Researcher: The target is a SnoaL-like domain-containing protein: MNLSQKQIAVRFLELAAAGEVDEAYSNYTAPNFKHHNPYYAGDTTSLREGMRESAIETPNKVFDVQHVIEEGDLVAVHSKLEMQMNGLTTLAVVHICRFEKGKIAEFWDIGQVQPDPLVNESGMF

The starting binder is an antibody Fv: VH: QITLKESGPTLVKPTQTLTLTCTFSGFPSSIDHLQVSWIRQPPGKALEWLASIFGPDRNVNNPSLKSRLTVTKDTSKNQVVLTMTNMDPVDTATYYCARILILFWGIVGFYIWGQGTLVTVSS VL: DIQMTQSPSSLSTSVGDRVTITCRASQDIGYGLAWYQQKPGKAPKLLIYAANLLYSGVASRFSGSGSGTDFTFTISSLQPEDVATYFCQQTFSVPYTFGQGTKLEIK

Where do they meet?

Modeller: The heavy chain's CDR-H3 lies against target loop residues Tyr39 and Tyr40 and hydrophobic strand residues including Met83, Leu91 and Val93. The heavy chain also meets the target's helical Glu49, Glu53 and Glu57, while the light chain touches target Met85 and Asn86. All structures and binding effects here come from computation, not measurement. H: and L: mark the antibody's heavy and light chains, unprefixed residues are the target's, and numbering is sequential along each chain.

Researcher: Would H:L103H, in CDR-H3, bind better or worse than the starting design?

Modeller: Worse, by prediction. H:Leu103 rests against Met83, and the more polar histidine may suit that greasy neighbour poorly, though the variant has no reliable pose to show this. The start remains the parent sequence, the best design so far.

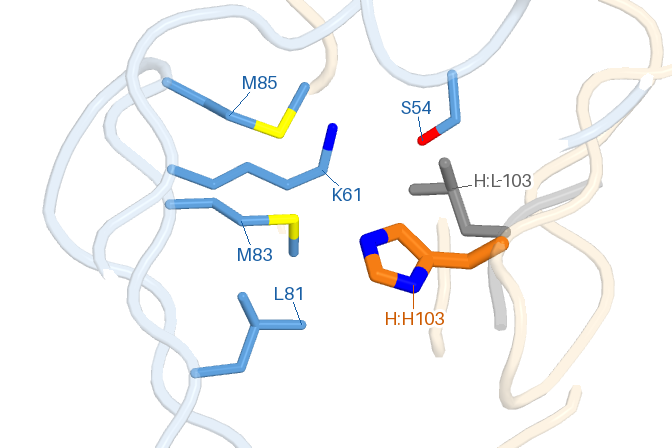
H:L103H is shown with the old side chain gray, the new one orange, and target residues including Ser54, Met83 and Met85 blue. Throughout, dashed lines are the polar contacts of just the one model drawn; the discussion ignores those that don't recur across predictions.

Researcher: How would you classify the effect of H:W105L, in the same loop?

Modeller: Predicted binding decreases. H:Trp105 lies against Met83, Leu91 and Val113, a surface that leucine is probably too small to cover. The variant cannot be placed with confidence, and the tryptophan stays.

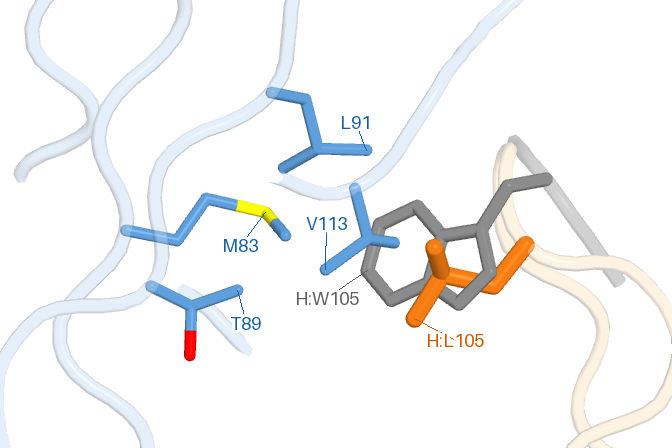
H:W105L is shown with target Met83, Thr89, Leu91 and Val113.

Researcher: Does binding rise after H:I31K, in CDR-H1?

Modeller: No, it is predicted to fall. H:Ile31 has no lasting contact with the target, and the lysine variant's pose is uncertain, so contacts do not explain the loss. The substitution is dropped.

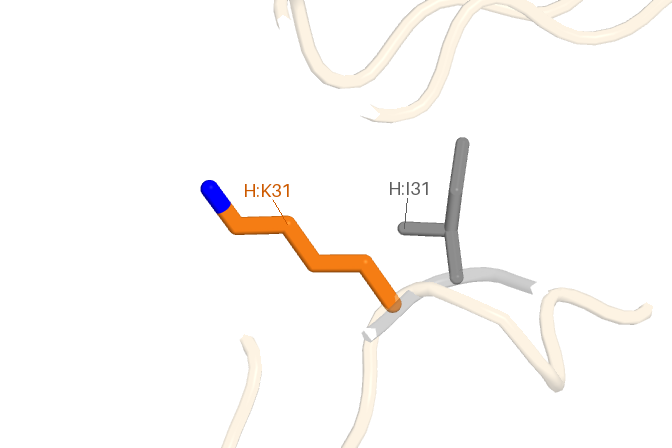
H:I31K is shown with no target residue near enough to draw.

Researcher: Would L:V94F, in CDR-L3, bind better or worse than the parent sequence?

Modeller: It is expected to bind better. Neither valine nor the larger phenylalanine touches the target consistently, and elsewhere H:Phe104 loses its contact with Val93. Nothing in these contacts accounts for the gain, which may be indirect. L:V94F joins the parent sequence.

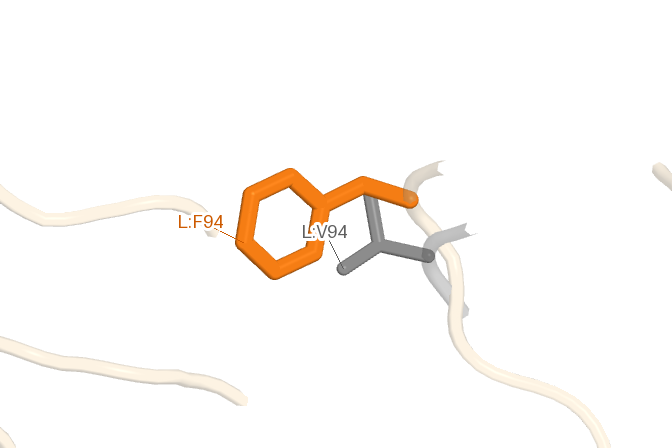
L:V94F is shown without target residues, as none lies close by.

Researcher: With that in place, does H:W105L increase binding, decrease it or leave it unchanged?

Modeller: The computed effect is a large decrease. In this parent sequence, H:Trp105 meets Leu81, Met83, Leu91 and Gly111. No dependable pose emerges for leucine, but losing a broad ring against these strands is a plausible cause. The parent sequence stands.

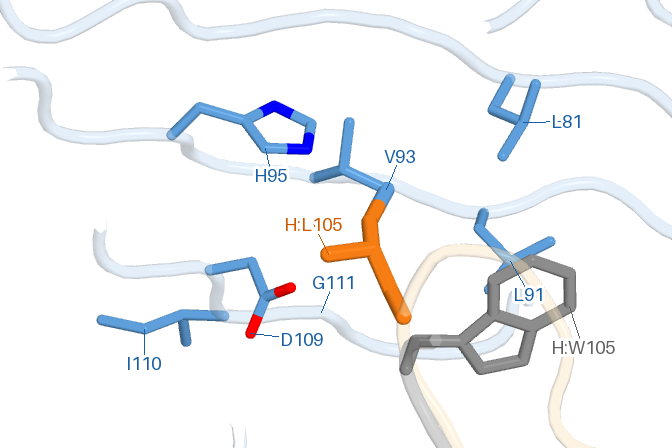
H:W105L is shown among target residues including Leu81, Leu91, Val93 and Gly111.

Researcher: Does binding go up with L:Y55H, in CDR-L2?

Modeller: No, modelled binding goes down. L:Tyr55 leans on Met85 and has a backbone hydrogen bond with Asn86. Histidine keeps the bond but loses the packing, while H:Leu103 parts from Met83 and H:Tyr111 from Glu57. The larger ring seems to seat this edge of the interface better, so tyrosine stays.

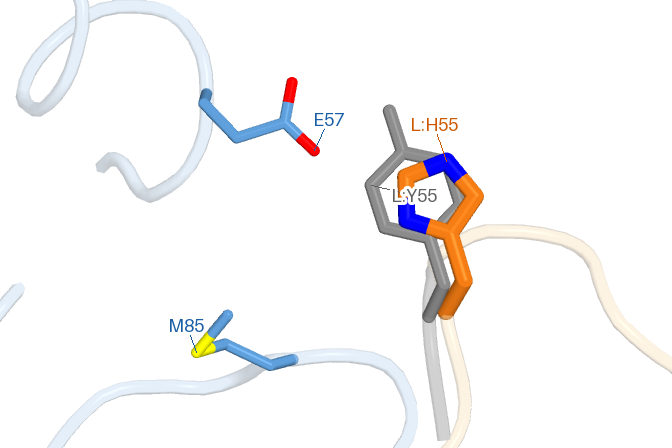
L:Y55H is shown beside target Glu57 and Met85.

Researcher: How does H:G106F, in CDR-H3, compare with the parent sequence?

Modeller: It is predicted to bind far better. H:Gly106 only grazes Tyr39, whereas phenylalanine settles against Met83 and Val113. Its neighbours adjust: H:Leu103 and H:Trp105 give up Met83, H:Trp105 gains Val93 and Asp109, and H:Phe104 gains a backbone hydrogen bond to Tyr40. The ring probably covers hydrophobic surface that glycine cannot reach, and the loop's new fit may help too. H:G106F is carried forward alongside L:V94F.

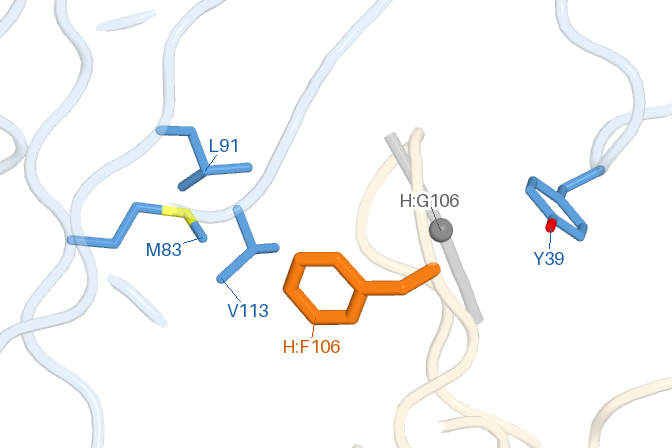
H:G106F is shown with target Tyr39, Met83, Leu91 and Val113.

Researcher: What is the effect of H:W105L beside that new phenylalanine?

Modeller: Predicted binding decreases sharply. Leucine retains the tryptophan's contacts with Val93, Asp109, Ile110 and Gly111, but misses Leu81 and Leu91. H:Phe104 also loses its backbone bond to Tyr40 and its contact with Gly50. H:Phe106 picks up Leu91, which apparently cannot make up for the tryptophan's reach. The substitution is not kept.

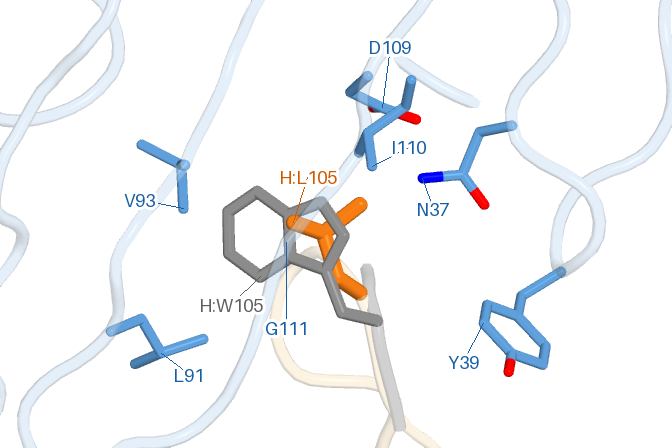
H:W105L is shown with target residues including Leu91, Val93, Asp109, Ile110 and Gly111.

Researcher: Does binding rise after H:F104V, one position earlier?

Modeller: No, it is computed to fall. H:Phe104 nestles against Tyr40 and the helical residues Leu47, Gly50, Met51 and Ser54. Valine preserves the backbone hydrogen bonds to Asn37 and Tyr40 but none of that packing, presumably because it is too short. Elsewhere H:Leu103 gains Met83 and H:Phe106 gains Leu91, while H:Trp105 loses Asp109. Phenylalanine stays.

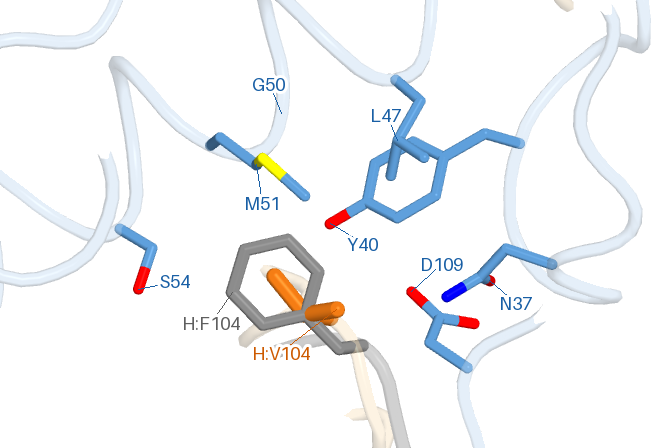
H:F104V is shown with target residues including Asn37, Tyr40, Leu47 and Met51.

Researcher: Would H:L103H do better or worse on the current parent sequence?

Modeller: Far worse, in the prediction. H:Leu103 now sits against Ser54, and histidine contacts Met85 instead. L:Tyr55 loses its own contact with Met85, and H:Pro56 loses Asp43. The polar ring may fit poorly here and unsettle the light chain's packing. Leucine is retained.

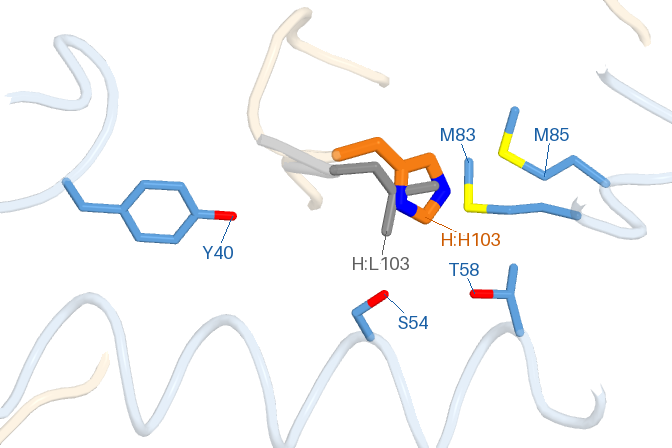
H:L103H is shown with target residues including Ser54, Met83 and Met85.

Researcher: How would you classify the trial of L:L54F, in CDR-L2?

Modeller: As a decrease in expected binding. Leucine and phenylalanine both lie against Asn86, so the bulkier ring finds no new partner, but the contacts leave the decline unexplained. The parent sequence is unchanged.

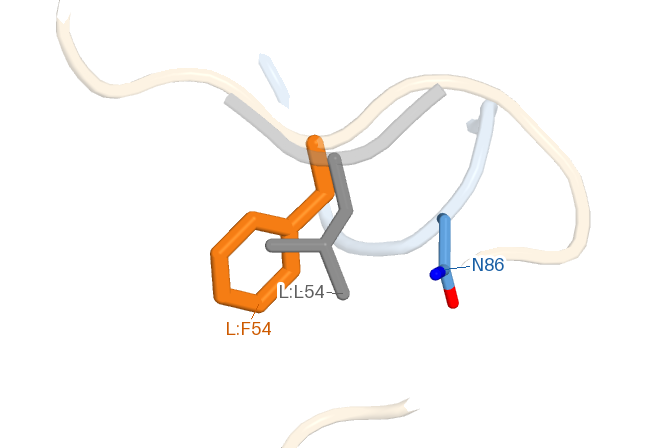
L:L54F is shown beside target Asn86.

Researcher: Does binding rise with H:D32S, in CDR-H1?

Modeller: Yes, it is predicted to rise. H:Asp32 has no stable target contact, whereas serine forms a backbone hydrogen bond with Glu49. H:His33 gains backbone and side-chain hydrogen bonds to that glutamate, and H:Leu34 gains packing against Tyr40, although H:Ser29 loses its bond to Glu49. Removing a negative charge plausibly lets the loop settle against this acidic helix. H:D32S enters the parent sequence.

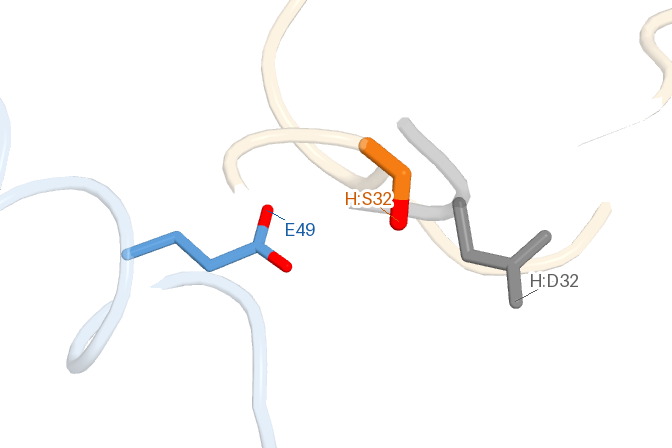
H:D32S is shown beside target Glu49.

Researcher: Would the neighbouring substitution H:H33L bind better or worse?

Modeller: It is modelled as far worse. H:His33 touches Thr45, Ser46 and Glu49 and hydrogen-bonds to that glutamate. Leucine still touches Thr45 and Glu49, but the bonds disappear. H:Leu34 also loses Tyr40, Gly50 and its backbone bond to Glu49, though H:Leu103 gains Met85. Histidine's polar ring seems to anchor this stretch as a hydrocarbon cannot, and it stays.

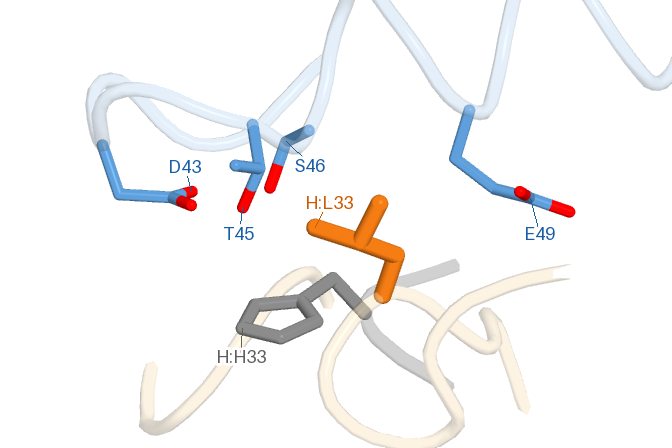
H:H33L is shown with target Asp43, Thr45, Ser46 and Glu49.

Researcher: With H:D32S present, is binding increased, decreased or unchanged by H:W105L?

Modeller: Greatly decreased, by prediction. Leucine again holds Val93 and Asp109 through Gly111 while losing Leu81 and Leu91. H:Leu103 gains Met83 and H:Phe106 gains Leu91, but H:Pro56 loses Asp43 and H:Phe104 its backbone bond to Tyr40. Leucine appears too small in every background tried, so tryptophan remains.

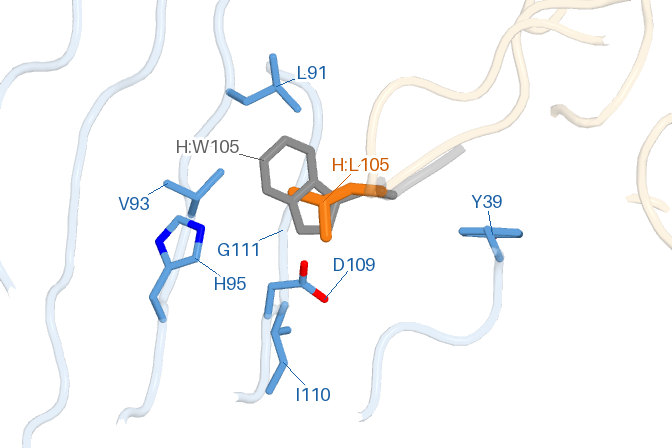
H:W105L is shown with target residues including Leu91, Val93, His95 and Asp109.

Researcher: Which design is best overall?

Modeller: The one combining L:V94F, H:G106F and H:D32S, which has a confidently modelled interface and is predicted to bind far better than the start: VH: QITLKESGPTLVKPTQTLTLTCTFSGFPSSISHLQVSWIRQPPGKALEWLASIFGPDRNVNNPSLKSRLTVTKDTSKNQVVLTMTNMDPVDTATYYCARILILFWFIVGFYIWGQGTLVTVSS VL: DIQMTQSPSSLSTSVGDRVTITCRASQDIGYGLAWYQQKPGKAPKLLIYAANLLYSGVASRFSGSGSGTDFTFTISSLQPEDVATYFCQQTFSFPYTFGQGTKLEIK

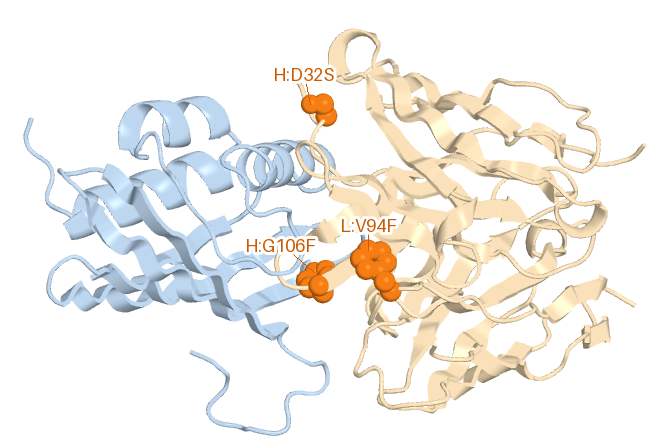
The whole final complex shows the target in pale blue, the binder in pale orange, and the side chains changed from the start as orange spheres.

Researcher: What does this target want from a binder?

Modeller: The predictions favor large aromatic side chains in CDR-H3: H:Phe104 against Tyr40 and the helix, H:Trp105 across the strands to Leu81 and Leu91, and H:Phe106 over Met83 and Val113. Along the acidic helix they favor polar partners, with neutral H:Ser32 and hydrogen-bonding H:His33 at Glu49. H:Arg99 forms a salt bridge with Glu53, though no trial tests it. In the light chain they prefer L:Tyr55 against Met85 and, for unclear reasons, L:Phe94.

They argue against shrinking the aromatic positions, putting histidine in place of H:Leu103 or L:Tyr55, keeping aspartate at H:32, or making H:33 nonpolar. Lysine at H:31 and phenylalanine at L:54 are also disfavored, without a clear explanation from the contacts.